Student: The target is an LTXXQ motif family protein from Aquaspirillaceae: MHGRMMGHMHAAMDPAKVDARLDKLKSALKLSNGQQAGWQRYADFVREQAKQHREQFDKMREQTPPTRAPERMERMSEHMQLRMKSMEAMKDETRRFYDTLTDTQKTAFDQAMPQPRHGKR

The starting nanobody, numbered sequentially along its chain, is: QVQLQESGGGLVQAGGSLRLSCAVSGSVSSIDETGWYRQAPGKQREFVASISSGGSTEYRDSVKGRFTISRDNAKNTVYLQMNSLKPEDTAVYYCNAAEFDDFYGYPTDMYWGQGTQVTVSS

In silico complex, binder last:
Amino acid sequence: MHGRMMGHMHAAMDPAKVDARLDKLKSALKLSNGQQAGWQRYADFVREQAKQHREQFDKMREQTPPTRAPERMERMSEHMQLRMKSMEAMKDETRRFYDTLTDTQKTAFDQAMPQPRHGKR
Amino acid sequence: QVQLQESGGGLVQAGGSLRLSCAVSGSVSSIDETGWYRQAPGKQREFVASISSGGSTEYRDSVKGRFTISRDNAKNTVYLQMNSLKPEDTAVYYCNAAEFDDFYGYPTDMYWGQGTQVTVSS
């Protein structure tokens, strides 16, 4: 058994997409040797959050969708709560890493952020 | 908004083949993943196969080597070629499309089709 279970990864989580975003950001930051440990902590946190969130999403897709209004609202509320918790943790970890950057690096961080999709945000 | 329409289901003998289609319409450029799930009566819905916007595929172990998922970008249609069908493959097959947040990678939206019945007789 390899160390990665295919079921938890369904290609759609796209760990390569998360890794590609992290690689792009790291390249833009041009980190010093003293910043590498902070980067590694940040990158590991991002990967772990994405993995956990994907596993919960995949479990939701293996449940019969609710058809009655109160149950649909309850499921929506549960999804929003999970998303809120993940965003709070990401916000804190991002701030911690960001505060270790120089002003030039902060500008690069801001510019490397993905743009919102047209019509979504 | 994204809308999914499945087709191609039917009755087939064991060992036979079917090709399912999922036509995707609406804001199709926002879709990061399309895939197939199936549900037999009284059972949980289960993953069958998926294809990402980048072309990566995944399969449930029990269908590997028998099923192939593919996409025709010109038609915005995802296909599931099902070969060597077994009675255990009998189920309603649902197309699912998912969108993910580009910033954090969280799933943001998902869509389901109405389903297409596949019945495999012995």
């Amino acid at each position: 058994m390899h160390g990665r279970m295919m079921g938890h990864m369904h290609a759609a989580m796209d760990p390569a997409k998360v890794d590609a975003r992290l690689d792009k950001l790291k390249s833009a930051l041009k980190l010093s040797n003293g910043q590498q440990a902070g980067w590694q902590r940040y990158a590991d946190f991002v990967r772990e959050q994405a993995k956990q969130h994907r596993e919960q999403f995949d479990k939701m897709r293996e449940q019969t969708p609710p058809t009655r209004a109160p149950e649909r609202m309850e499921r929506m509320s549960e999804h929003m709560q999970l998303r809120m918790k993940s965003m709070e943790a990401m916000k804190d970890e991002t701030r911690r890493f960001y505060d270790t950057l120089t002003d030039t690096q902060k500008t690069a961080f801001d510019q490397a952020m993905p743009q919102p999709r047209h019509g979504k945000r | 908004q994204v809308q999914l329409q499945e087709s191609g289901g039917g009755l087939v003998q064991a060992g036979g083949s079917l090709r399912l289609s999922c036509a995707v319409s609406g804001s199709v450029s926002s879709i990061d993943e399309t895939g197939w799930y199936r549900q037999a009566p009284g059972k949980q819905r289960e993953f069958v196969a998926s294809i990402s916007s980048g072309g990566s595929t995944e399969y449930r172990d029990s269908v590997k080597g028998r099923f192939t998922i593919s996409r025709d970008n010109a038609k915005n249609t995802v296909y599931l070629q099902m070969n060597s069908l077994k009675p255990e493959d009998t189920a309603v097959y649902y197309c699912n499309a998912a969108e993910f947040d580009d910033f954090y990678g969280y799933p943001t939206d998902m869509y389901w089709g109405q389903g297409t019945q596949v019945t495999v007789s012995s």

Tutor: The structures here are computed rather than measured, so every effect on binding is a prediction.

Student: What does S52W+Y106L+T108L do?

Tutor: It is predicted to be advantageous and becomes the reference. In CDR2, W52 packs against target M13, D14 and R54, where serine had no steady contact. In CDR3, L106 keeps target H53 and S86 and adds A50 and M90, while the L108 backbone hydrogen-bonds to target H79 and R83. Broader packing probably helps, though no replacement is isolated.

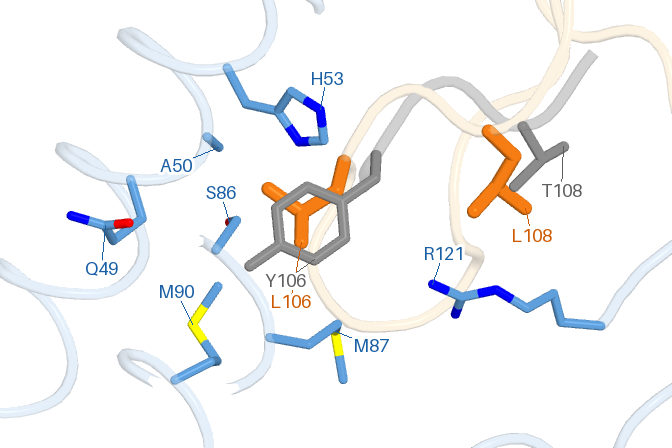
Y106L and T108L near target A50, H53, S86 and M90, with old side chains gray, new ones orange and target residues blue. Each close-up shows one of several predicted models, with close polar atoms joined by dashes; the text goes by what most predictions agree on, which may be fewer bonds.

Student: And E58L+G105W?

Tutor: That mutant is predicted to be damaging, with no reliable bound arrangement. In the reference, CDR2's E58 rests on target A11 and CDR3's G105 grazes target V18. Lost charge or tryptophan's bulk could be responsible.

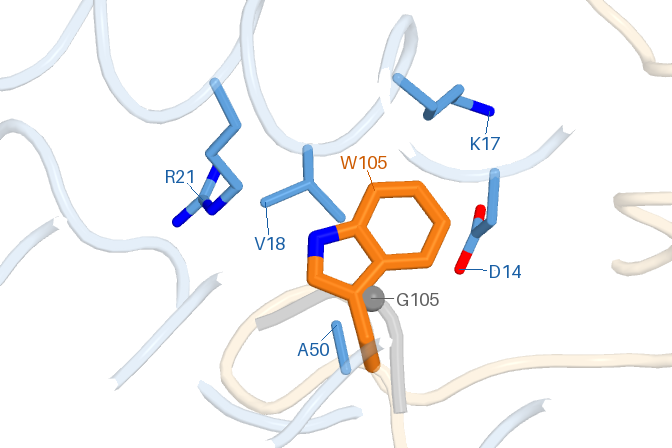
G105W near target K17, V18 and R21.

Student: What about F100E+P107T in CDR3?

Tutor: The pair is predicted to be damaging. F100 packed on target R54 and F57, whereas glutamate offers a salt bridge to R54. T107 keeps target F57 but trades proline's packing on H53 for a backbone hydrogen bond. The polar gains apparently don't repay the lost packing.

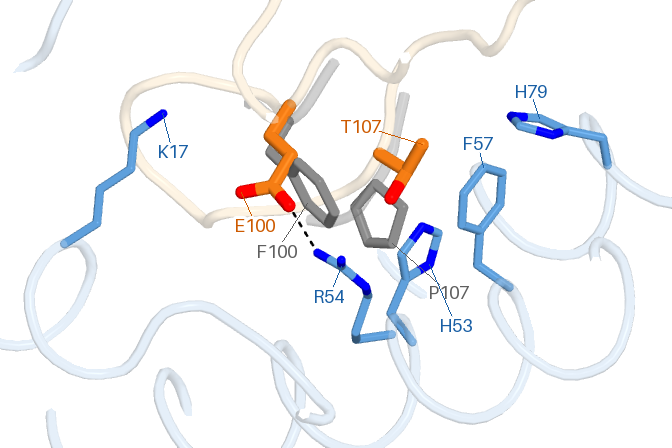
P107T and F100E near target H53, R54 and F57.

Student: How does Y104L+L108T fare?

Tutor: Predicted to be advantageous, it is the new reference. L104 retains target V46 and M90, giving up M113 and a hydrogen bond to T94. The restored T108 packs on target R83 in place of the backbone bonds. Elsewhere, the binder's D32, W52 and G54 gain contacts with target A16, K17 and D14, respectively, which may outweigh the losses.

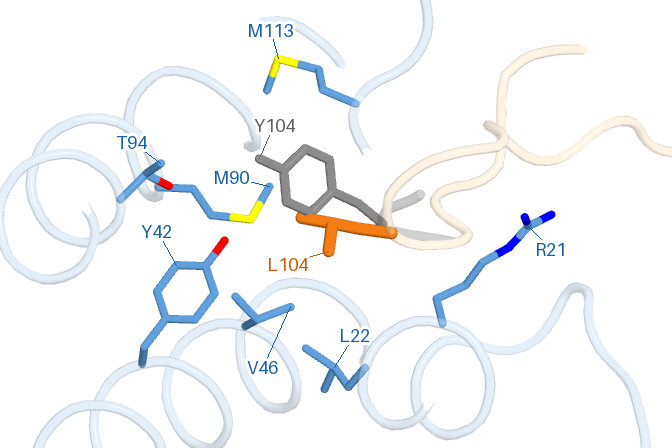
Y104L near target V46, M90, T94 and M113.

Student: What happens with D32F+N96S+D102N+L104V?

Tutor: It is predicted to be severely damaging, and the nanobody binds in a different orientation. CDR1's residue 32 moves from target A16 to H10 and M13, and residue 104 from V46 and M90 to H53 and M87. S96 loses the hydrogen bond to target R61, and N102 the salt bridge to R21. The blame cannot be apportioned.

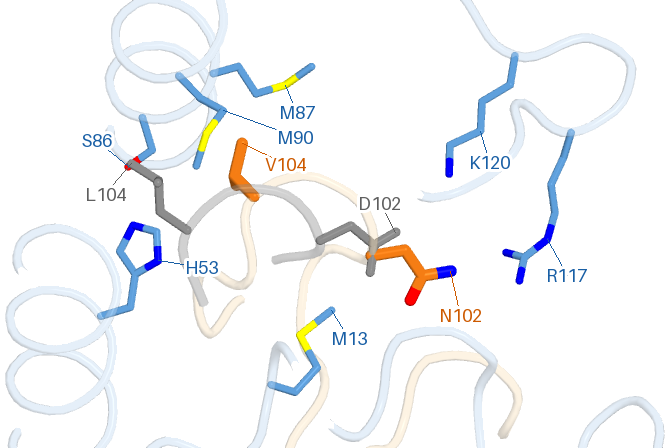
L104V and D102N near target M13, H53 and M87, with the old binder laid onto the new pose.

Student: And S56N+D102E+F103G+M110A?

Tutor: This is also predicted to be severely damaging, and no dependable complex emerges. In the reference, S56 hydrogen-bonds to target D14 and D102 pairs with R21. F103 covers target F109 and A112 through P114, while M110 covers F57, R61 and H79. Removing two large hydrophobic side chains together may cost too much.

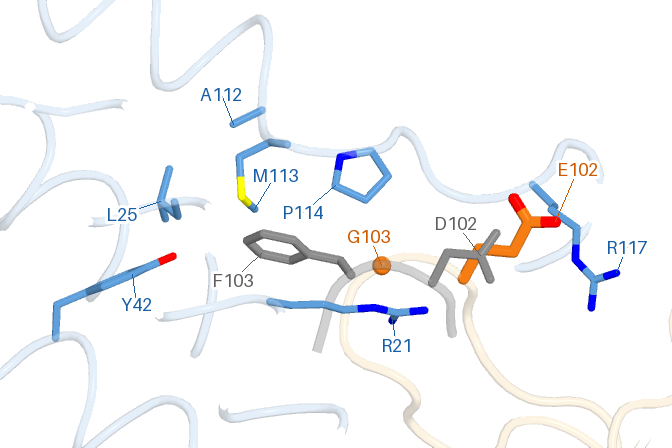
D102E and F103G near target R21, A112, M113 and P114.

Student: What does G54A+F100R do?

Tutor: The combination is predicted to be strongly damaging. The binder's A54 lacks glycine's backbone hydrogen bond to target D14. R100 gives up packing on target R54 and sits near K17, where like charges probably repel. The binder shifts, and its W52 loses target A16 and K17.

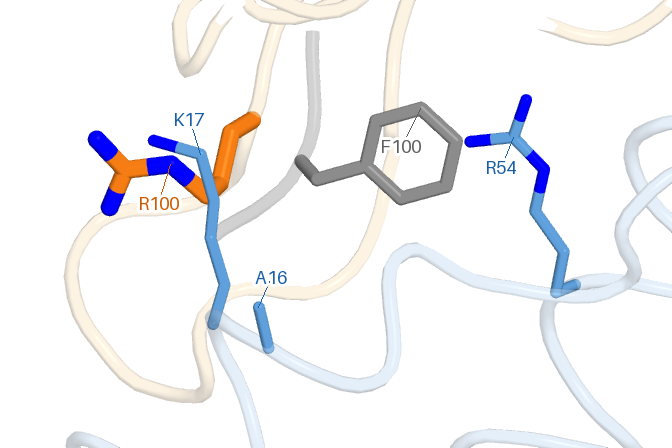
F100R near target A16, K17 and R54.

Student: How about D32H+D102S+G105Y+D109L?

Tutor: This mutant is predicted to be advantageous and takes over as the reference, in a shifted position. Y105 packs on target A16 and R21, which glycine only brushed, and L109 reaches target M76, where aspartate merely grazed F57. H32 keeps target A16. S102 gives up the salt bridge to target R21, so the new packing plausibly compensates.

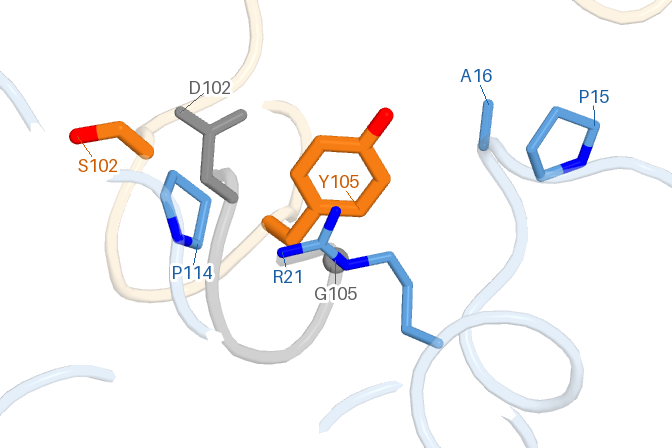
D102S and G105Y near target A16, R21 and P114, with the old binder laid onto the new pose.

Student: And T57L+L109M?

Tutor: It is predicted to be tolerated, with no real change, so the reference stays. CDR2's residue 57 only skims target G7 either way. M109 keeps target M76 and adds H79, suggesting that either flexible hydrophobic side chain suits this spot.

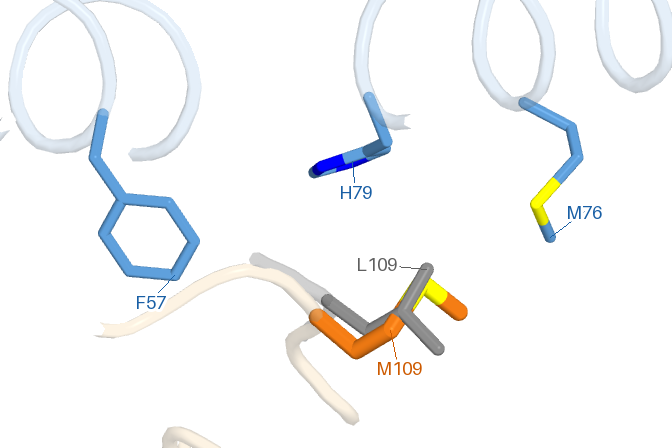
L109M near target F57, M76 and H79.

Student: What about Y59L+A98V+S102G?

Tutor: Together they are predicted to be damaging. L59 loses a faint touch on target G3, and G102 grazes P114 as serine did. V98 keeps target F57 and adds R61, but the binder's N96 stops packing on R61 and its L104 leaves target S86. Valine may crowd its neighbors.

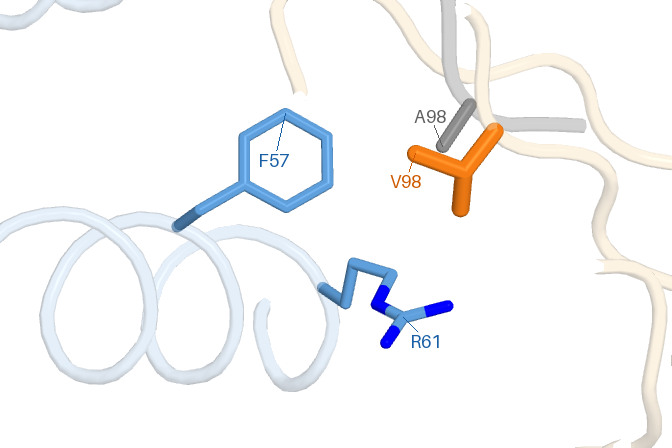
A98V near target F57 and R61.

Student: How does G54P+F100W do?

Tutor: It is predicted to be severely damaging. W100 packs on target P15, R54 and F57, where phenylalanine now barely reaches A16. But proline has no backbone NH, and G54's hydrogen bond to target D14 disappears. The binder shifts, pulling its W52 off target A16 and K17. G54A+F100R did likewise, so glycine may matter, although both mutants also alter residue 100.

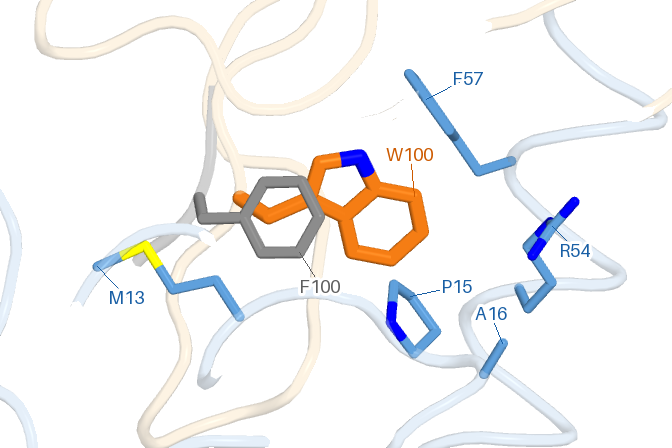
F100W near target P15, R54 and F57.

Student: And S53N+Y59I+L106F?

Tutor: That set is predicted to be damaging. N53 gains a backbone hydrogen bond to target D14, and F106 adds Q49, S86 and M90 to leucine's A50 and H53. However, I59 no longer brushes target G3, W52 loses target R54, and S56 stops packing on D14. Disturbing CDR2 may cancel the gains.

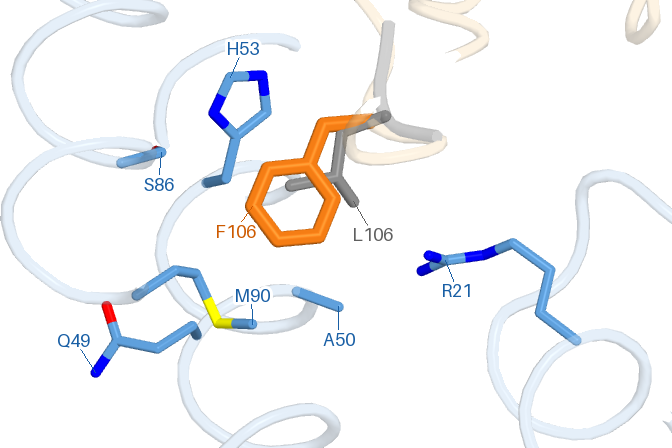
L106F near target Q49, A50, H53, S86 and M90.

Student: What does S50I+F103W do?

Tutor: It is predicted to be tolerated, leaving the reference in place. Binder residue 50 stays marginal, grazing target R61 instead of R4, and W103 adds target M113 to M87. Losses elsewhere, including framework Y37's hydrogen bond to target R61, may offset that.

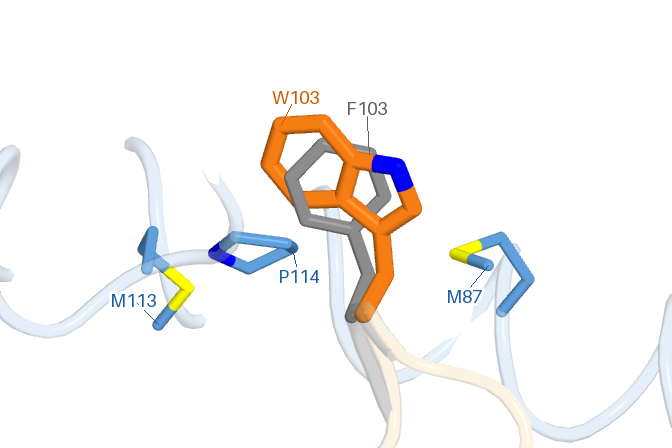
F103W near target M87, M113 and P114.

Student: How about G55N+Y105L+M110A?

Tutor: This too is predicted to be tolerated, and is not carried forward. N55 gains a backbone hydrogen bond to target D14, while L105 keeps R21 but loses A16. A110 retains only target R61, dropping F57, M60 and H79. The contacts don't explain why so much lost packing costs so little.

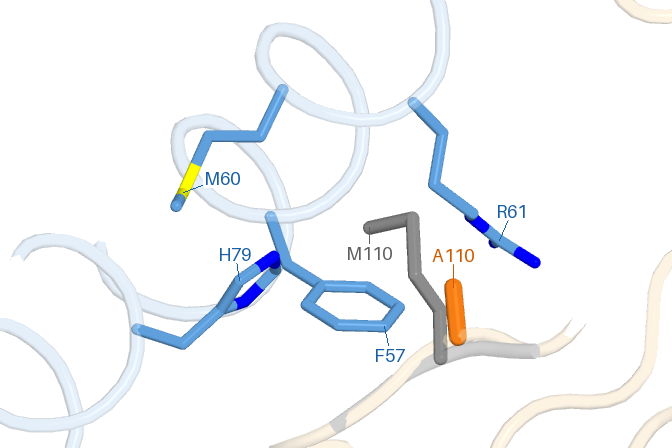
M110A near target F57, M60, R61 and H79.

Student: And E33D+L104Y+L106Y+M110F?

Tutor: It is predicted to be severely damaging, yielding no trustworthy complex. CDR1's E33 formed salt bridges with target R54 and R61, which the shorter aspartate may not reach. Aromatic rings also replace L104 on target S86, M87 and M90, L106 on A50 and H53, and M110 around F57. Both tyrosines were accommodated in the starting design, so any crowding would depend on context.

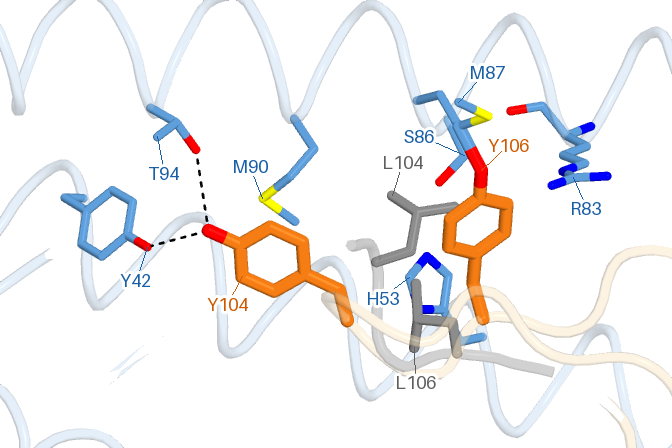
L104Y and L106Y near target H53, S86, M87 and M90.

Student: What about Y59F+F100V?

Tutor: The pair is predicted to be damaging. F59 skims target G3 as tyrosine did, while V100 loses a light touch on A16. The binder's W52 also leaves target A16, and its L109 leaves M76. F100 may support neighboring residues, though its replacement is never tested alone.

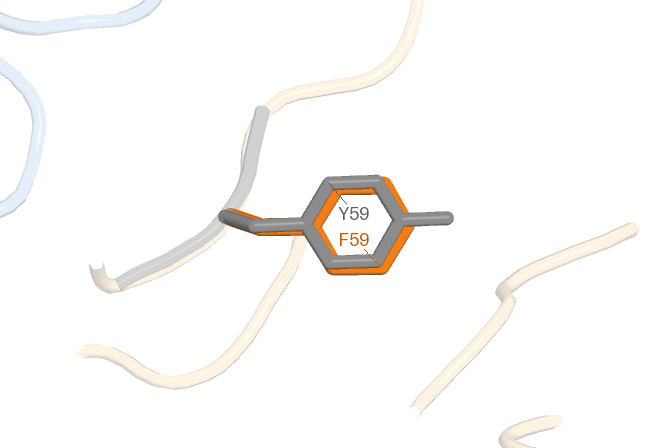
Y59F, with no target residue close enough to draw.

Student: Which design comes out best?

Tutor: The one carrying D32H+S52W+D102S+Y104L+G105Y+Y106L+D109L, predicted to be far better than the start, with a confidently modeled interface: QVQLQESGGGLVQAGGSLRLSCAVSGSVSSIHETGWYRQAPGKQREFVASIWSGGSTEYRDSVKGRFTISRDNAKNTVYLQMNSLKPEDTAVYYCNAAEFDSFLYLPTLMYWGQGTQVTVSS

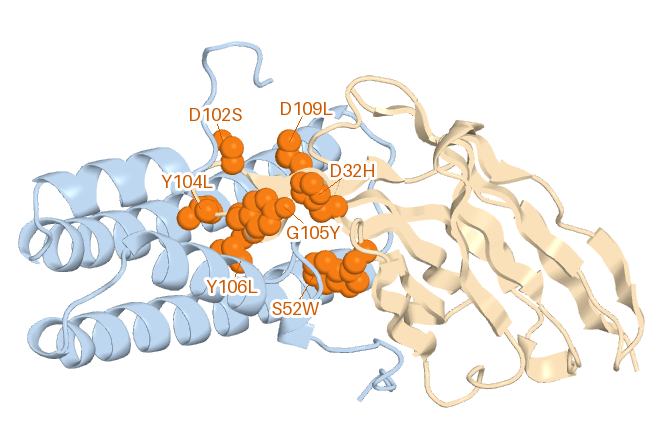
The final complex, with the target pale blue, the binder pale orange and side chains differing from the start as orange spheres.

Student: What does this target want from a binder?

Tutor: The predictions favor hydrophobic CDR3 side chains against its helices: leucine at 104 on target S86, M87 and M90, leucine at 106 on A50 and H53, proline at 107 on H53 and F57, and leucine or methionine at 109 on M76. Either phenylalanine or tryptophan suits 103, and tyrosine or leucine at 105 covers target R21.

They also favor tryptophan at 52 against target D14, A16, K17 and R54, with the binder's G54 and S56 hydrogen-bonding to D14. The binder's E33 pairs with target R54 and R61, and its Y37, N96 and W112 surround R61.

Replacing G54, Y59 or F100 appears only in poorer mutants, so those are best left alone, and positive charge near target K17 looks unfavorable. Since the replacements always come in groups, these preferences remain inferences.